# Mutating a minibinder against a ChsH2 zinc ribbon protein

The target is the ChsH2 rubredoxin-like zinc ribbon domain-containing protein from Haliea.

Target sequence: MMNTPQLDHPLTGPFWEAAARQELQVTWCGRCNHAVWYPRANCPDCGDPLHWRALSGEGLLASWCEVAAGLNPNFPTAYTCALVSPVEAPHIRIVMQLANSPAKKALRCDMPGRVRFIPLQQAAGEPYLAPAFEPYHDADTACDKQLAPG

Starting binder sequence: SSMEKDIKAYVFFAAFQPLPGNILKNLIDKKYKSKEDKKEIKKILKKLIEKEGIDIDFFIKLKDLD

Folding the sequences together gives this model.
């Protein structure tokens, strides 16, 4: 099995369809009025079916981790993954690449930023758009928490 | 530890390409085969869930590491 997203998977495909439109969407429970991430058919709290909802793309950099080159051959170079807390749903964490980031030693927890969409390559197929977090410059919030060695 | 570093990288890799199924389990099973390693990996995963808030049940059931 390839280690690429299944763009048409019945549970997660809508996330990728939205990404192709440059929208960040998550599953949302209307009754509980909060996001559920990762996707499920029904809310774990109340049982109601979930629906997909677009978010603004504004968020905070909760954490980050460098992923070494070659872990998956589809990603031949090292990259930094961000753990992003969307402003509409601060309790969830969405993983995406870090884009246009300052140097690693300038990264801080709770840096505000915006989700962008970047083309990523499949080994044997067409490229796809994926979310990537772009921190705003000059965030002054200091934090000592980091998921990976700097 | 080197095991903890590996597991963090595997979790972020799996979560970045959010595929339901066995991606995380396959990465773990490729390198760590003993029951002792699996027991330690469960502890590491529970710690990551608690500290970082990543819902790994989407990617792996902890019972599948037994």

Every structure and outcome here is a computed prediction, untested by experiment.

## Step 1: P18→Q

Binder P18 sits in the loop after helix 1. Its contacts are unknown because the starting design has no reliable placement on the target. With P18→Q, engagement with the target likely intensifies, and the variant becomes the running best.

Q18 lies against target F15, W16 and W37 and hydrogen-bonds to W16. Its amide may anchor the loop in a way proline cannot.

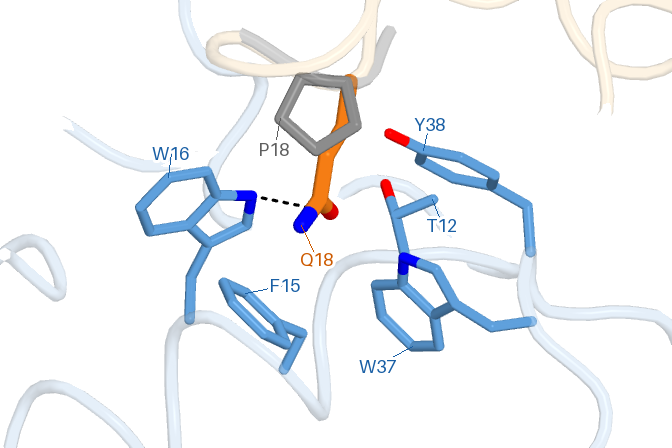
P18→Q near target F15, W16 and W37, with the old side chain gray, the new one orange and target residues blue. These views use one predicted model apiece and draw its polar contacts as dashes; the discussion ignores those that don't recur across predictions.

## Step 2: Q17→W

Binder Q17, ending helix 1, hydrogen-bonds to target T4 and Y128 and touches F75. Q17→W is predicted to lower affinity and is dropped.

W17 keeps the bond to target Y128 and adds contacts with N3, P5, W16 and N72, but the T4 bond goes. Binder F16 also leaves target Y79 and C81, suggesting that the bulky indole shifts its neighbors.

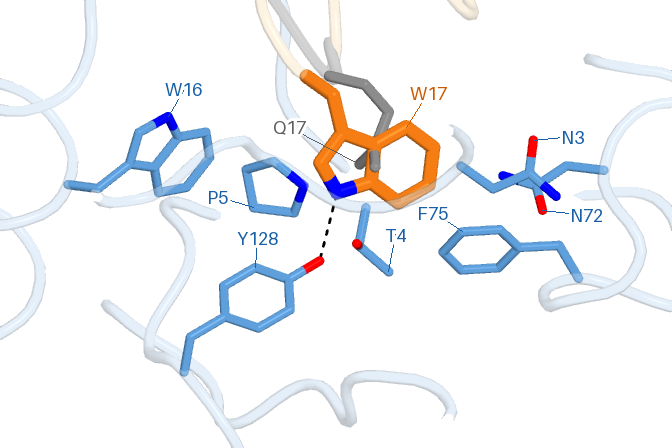
Q17→W among target T4, P5, F75 and Y128.

## Step 3: K8→S

Binder K8, in helix 1, rests on target strand residue C65. Versus the running best, K8→S is expected to bind far worse, so lysine stays.

The variant cannot be placed with confidence. Serine is probably too short to reach the strand.

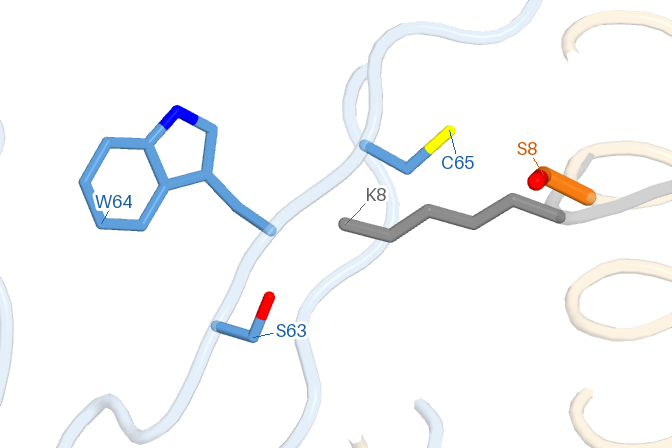
K8→S beside target S63, W64 and C65.

## Step 4: A15→Q and Q18→L

Binder A15, in helix 1, touches target V95 and hydrogen-bonds through its backbone to Y38. Binder Q18 meets target F15 and W37 and bonds to W16. The double mutant's interface is likely far worse than that of the running best, and neither mutation is kept.

No dependable binding mode emerges. Crowding at position 15 or loss of the amide at 18 could each contribute.

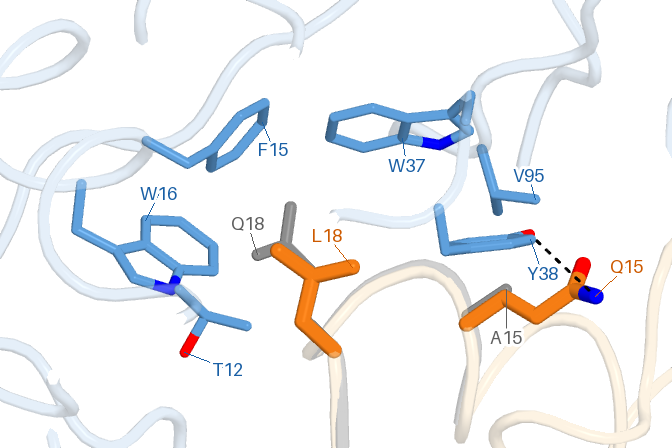
A15→Q and Q18→L with target W16, Y38 and V95.

## Step 5: F59→D

Binder loop residue F59 leans on target Y38. Judged against the running best, F59→D confers greatly diminished predicted binding and is discarded.

The binder's position becomes uncertain. A small charged carboxylate is plausibly a poor substitute for a ring against tyrosine.

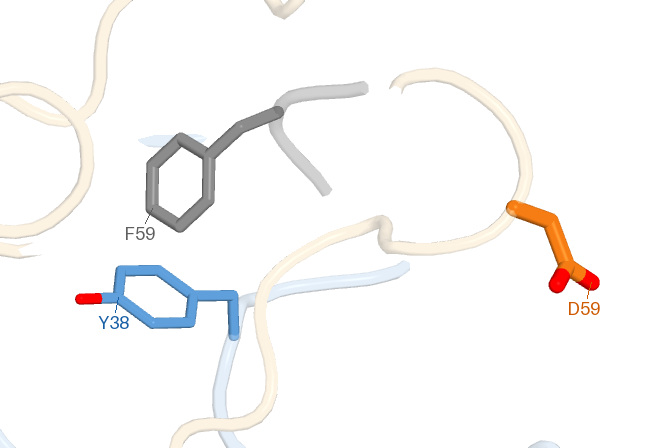
F59→D near target Y38, with the variant laid onto the earlier design's pose.

## Step 6: F58→L

In the same binder loop, F58 contacts target T12 and Y38. The computed effect of F58→L on binding is a large reduction, so the running best stands.

There is no trustworthy complex to inspect, and the old contacts do not explain why so conservative a swap costs so much.

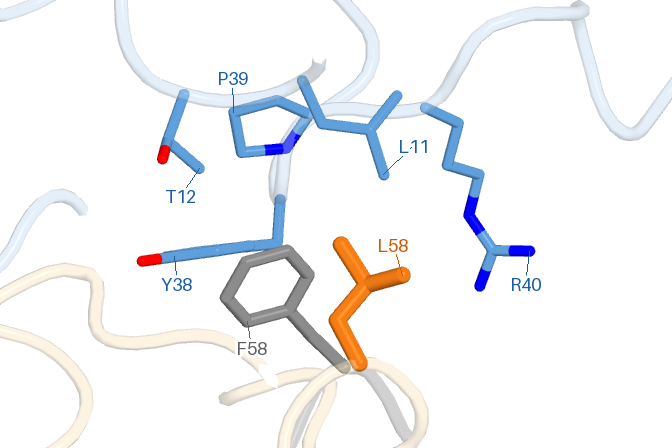
F58→L near target T12, Y38 and P39.

## Step 7: A15→Q and D55→S

Binder A15 meets target V95 and Y38, while binder loop residue D55 forms a salt bridge with target R40. With A15→Q and D55→S, engagement likely fades sharply, and both are set aside.

The variant finds no convincing position on the target. Serine cannot form the salt bridge and glutamine adds bulk, but this step cannot separate their effects.

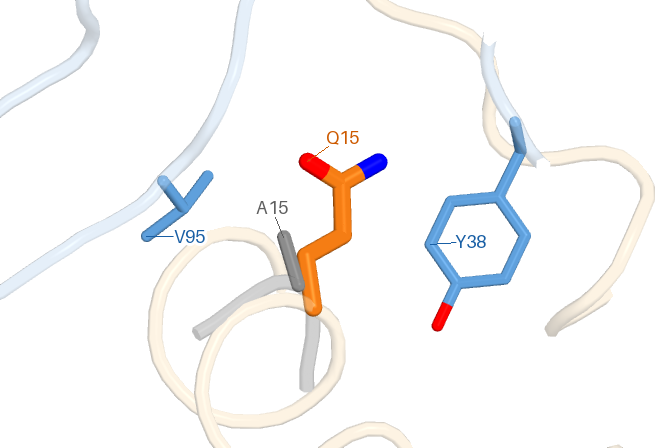
A15→Q beside target Y38 and V95.

## Step 8: F13→Q and Q17→L

In binder helix 1, F13 touches target M2, L71 and N72. Binder Q17 bonds to target T4 and Y128 and touches F75. Together, F13→Q and Q17→L are predicted to enhance affinity, and both join the running best.

Q13 hydrogen-bonds to target N72, and L17 nestles against target P5 and F75. Binder F16, L19 and I23 pick up target V95, N3 and M1 respectively, while the salt bridge to target R40 is lost. An amide facing asparagine and a modest hydrophobic group facing two rings both seem well matched, though neither can take the credit alone.

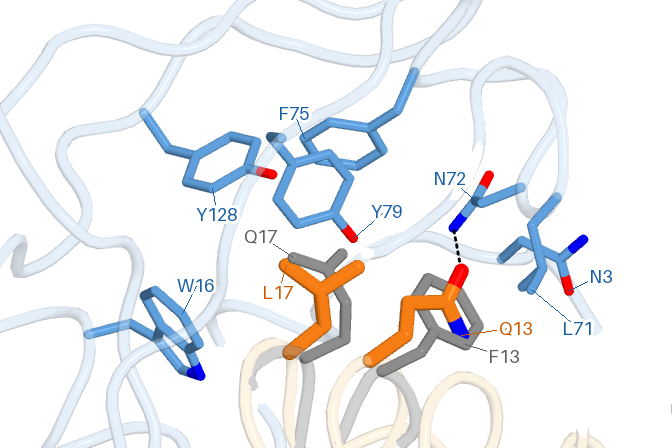
F13→Q and Q17→L among target L71, N72, F75 and Y128.

## Step 9: F12→I

Binder F12, in helix 1, covers target strand residues W64, C65, C81, L83 and V95. Versus the running best, F12→I is modelled to bind worse, so phenylalanine stays.

I12 keeps target C65, C81 and L83 but misses W64 and V95. This patch apparently suits a broad ring better than a shorter, branched chain.

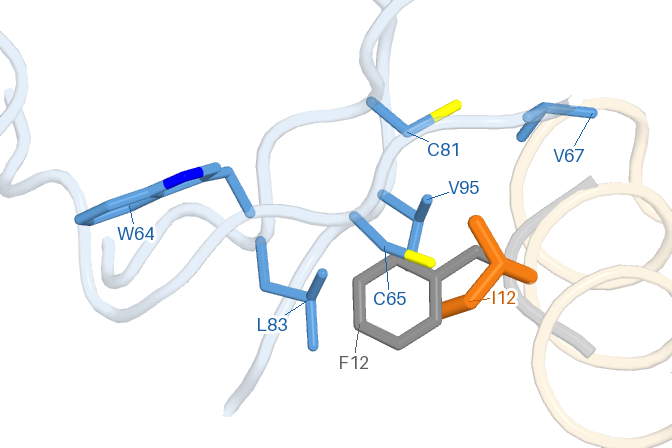
F12→I against target W64, C65, C81, L83 and V95.

## Step 10: F58→P

Binder F58 lies in its loop against target T12 and Y38. The F58→P interface is likely better than that of the running best, and the mutation is carried forward.

P58 retains only target Y38. Binder K8 gains a hydrogen bond to the target W64 backbone, and binder A9 and Q18 reach target V67 and Y38 respectively, though some other contacts lapse. Since leucine fares badly here, the benefit may come from proline constraining the loop.

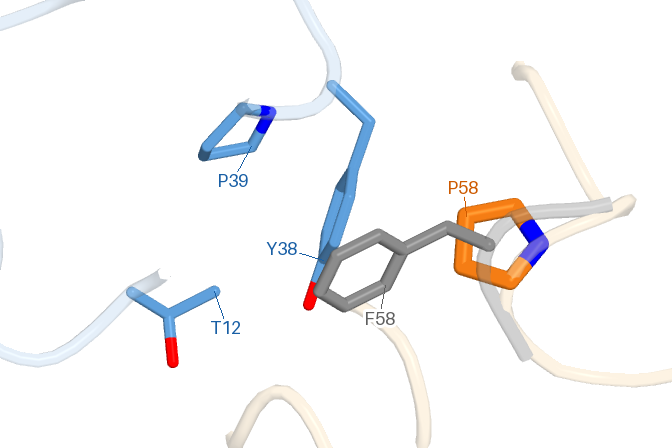
F58→P near target T12, Y38 and P39.

## Step 11: F16→M and E40→Q

Binder F16, in helix 1, sits among target F75, Y79, C81, V95, M96, Q97 and L120. Binder E40, in helix 3, makes no lasting target contact. Judged against the running best, F16→M with E40→Q confers diminished predicted binding, and both are dropped.

M16 keeps those partners except target L120, and Q40 still has none. Binder L27 leaves target L71. Poorer filling of the pocket is plausible, but the pair leaves the cause open.

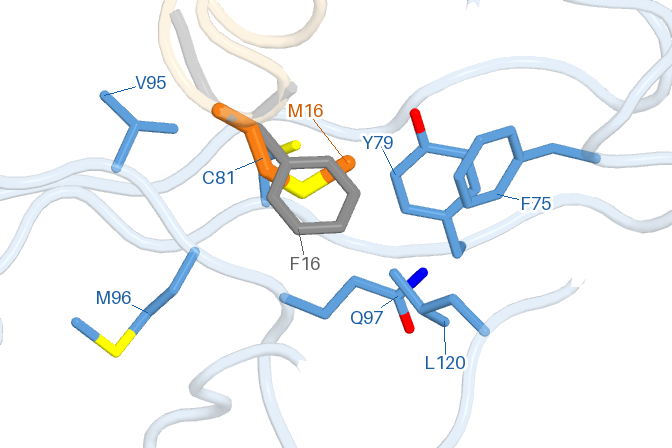
F16→M among target F75, Y79, V95 and L120.

## Step 12: D55→S

In the running best, binder D55 only grazes target Y38. The predicted effect of D55→S on binding is a reduction, so aspartate stays.

S55 touches target W37 and hydrogen-bonds to its backbone, while binder L27 loses target L71. Removing a negative charge near target R40 may matter, but the running best lacks that salt bridge, so the contacts give no clear explanation.

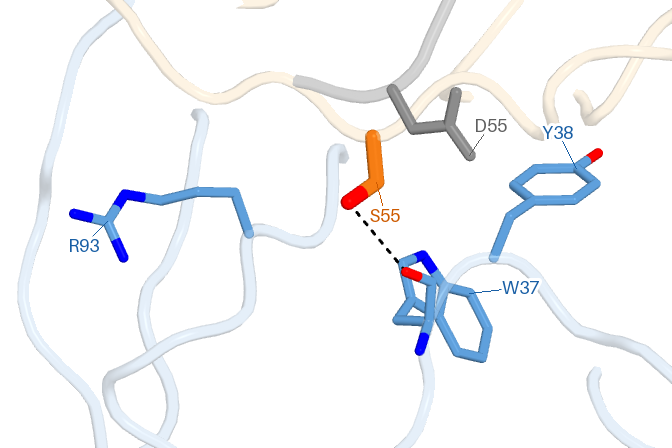
D55→S near target W37, Y38 and R93.

## Step 13: A15→Q and F16→M

Binder A15 touches target V95, and binder F16 fills the adjoining pocket that includes target F75 and L120. With A15→Q and F16→M, engagement likely fades, and the running best is unchanged.

Q15 still meets target V95, while M16 misses target L120. A new hydrogen bond from binder Q13 to target Y79 and a restored salt bridge to target R40 apparently cannot offset the altered packing.

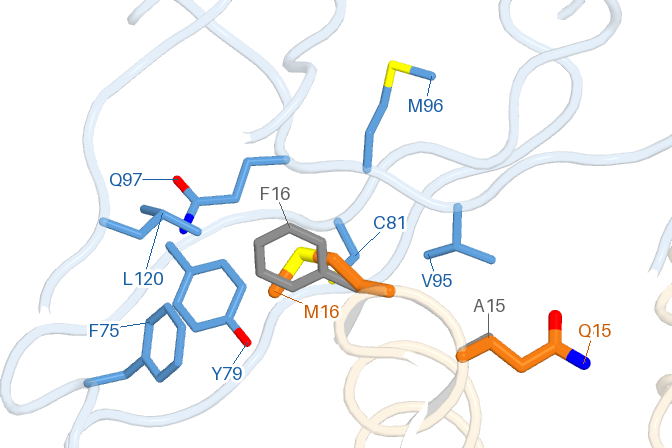
A15→Q and F16→M with target F75, Y79, V95 and L120.

## Step 14: F16→M

Binder F16, whose contacts span target F75, V95 and L120, now changes alone. F16→M is predicted to lower affinity and is not kept.

Again M16 falls short of target L120, and binder L27 leaves target L71. This mutation is thus enough to cause a decline, probably because flexible methionine fills the pocket less fully than a rigid ring.

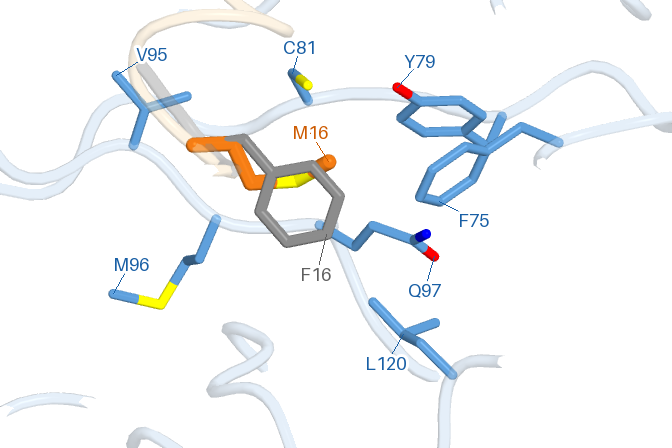
F16→M among target F75, C81, M96 and L120.

## Step 15: A15→Q

Binder A15, resting on target V95, also changes alone. The A15→Q interface is likely worse than that of the running best, so alanine stays.

Q15 touches target Y38 as well as V95, and binder D55 regains target R40. Added contacts need not help: fitting a larger polar group against valine may cost more than they return.

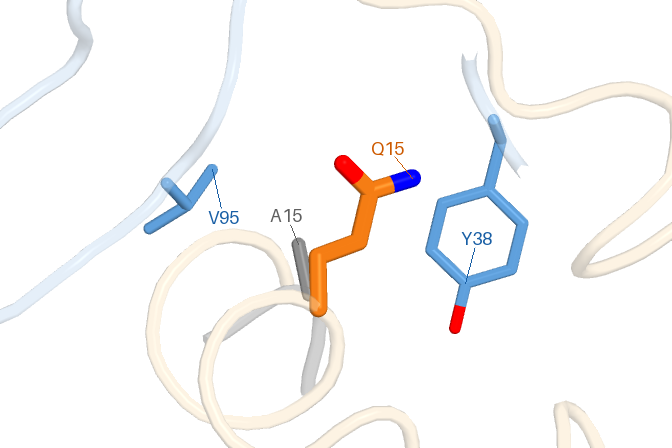
A15→Q next to target Y38 and V95.

## Step 16: M3→L and D55→S

Binder M3, early in helix 1, has no stable target partner, and binder D55 brushes target Y38. Judged against the running best, M3→L with D55→S is expected to diminish binding, and neither is retained.

L3 remains unengaged, and S55 again bonds to the target W37 backbone. Binder K8 loses its hydrogen bonds to target S63 and W64, which may contribute to the decline.

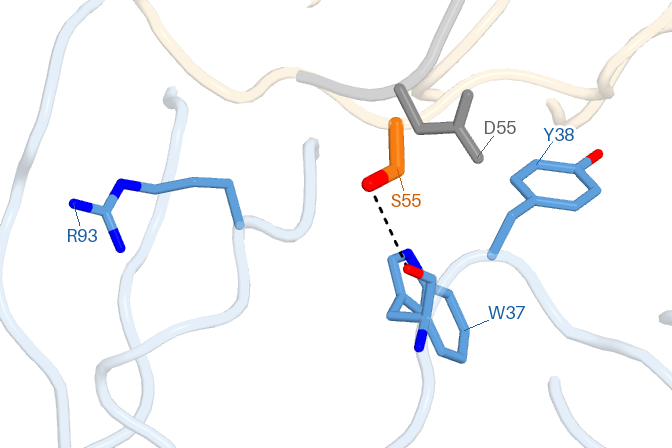
D55→S beside target W37, Y38 and R93.

## Step 17: Q18→L

Binder Q18 contacts target T12, W16 and Y38, with a hydrogen bond to W16. The modelled effect of Q18→L on binding is a reduction, so glutamine stays.

L18 adds contacts with target F15 and W37 and a backbone hydrogen bond to Y38, but the W16 bond disappears. That directional bond seems worth more than wider hydrophobic contact.

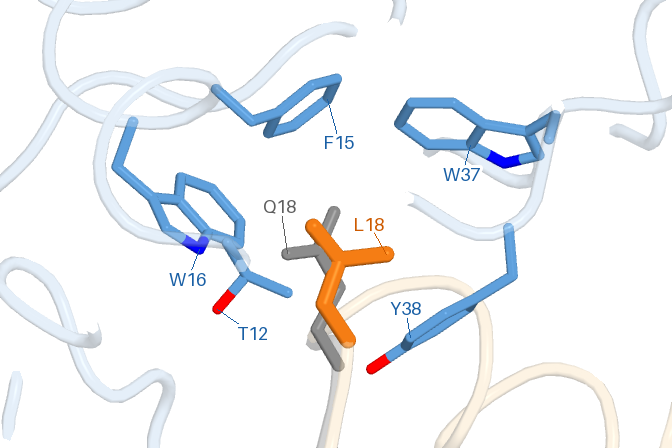
Q18→L among target T12, F15, W16, W37 and Y38.

## Step 18: F12→G and P58→D

Binder F12 covers the target strands around W64, C81 and V95, and binder P58 touches target Y38. With F12→G and P58→D, engagement likely fades steeply, and both are discarded.

The binder can no longer be placed reliably. Glycine removes a ring and may loosen helix 1, while aspartate frees the loop and adds charge; either could be responsible.

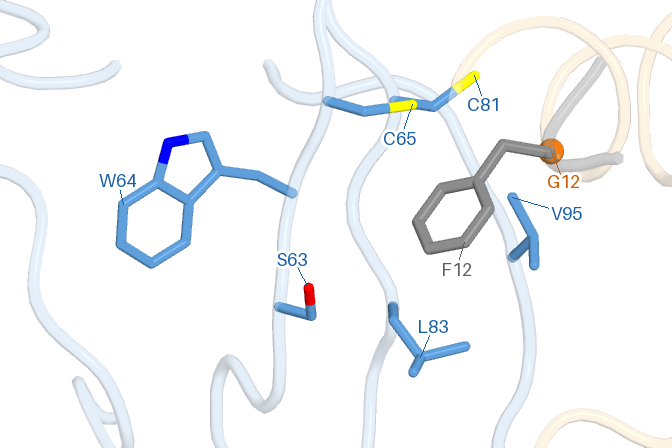
F12→G near target W64, C65, C81 and V95, with the variant laid onto the earlier design's pose.

## The overall best design

The design from step 10 is the best overall. It carries F13→Q, Q17→L, P18→Q and F58→P, has a confidently modelled interface, and is predicted to bind far better than the start.

Final binder sequence: SSMEKDIKAYVFQAAFLQLPGNILKNLIDKKYKSKEDKKEIKKILKKLIEKEGIDIDPFIKLKDLD

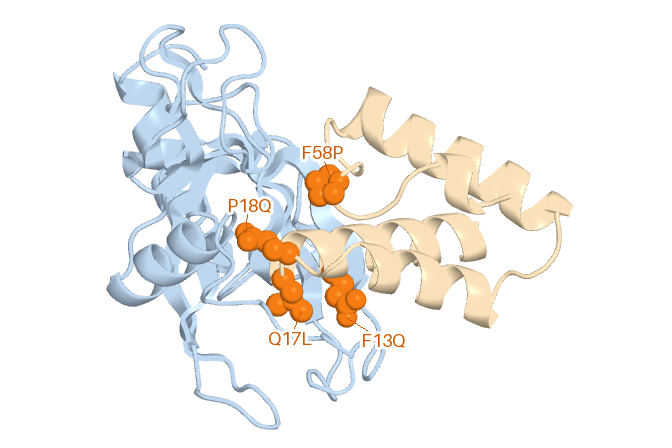
The final complex, with the target pale blue, the binder pale orange and side chains that differ from the start as orange spheres.

## What this target wants

The predictions favor a helix that lays aromatic rings on the target's strands: binder F12 over target W64, C81 and V95, and binder F16 in the pocket reaching target L120. They also favor a small alanine at binder position 15 and a long lysine at 8, bonding to target S63 and W64. Binder Q13, bonding to target N72, and binder L17, against target P5 and F75, are favored as a pair.

In the binder's loops, the preferences are glutamine at 18 for target W16, proline at 58 and phenylalanine at 59 against target Y38, and aspartate at 55.

The predictions disfavor trading away the rings at binder positions 12, 16 and 59, serine at 8 or 55, glutamine at 15, tryptophan at 17, and leucine at 18 or 58, even where the replacement touches more of the target.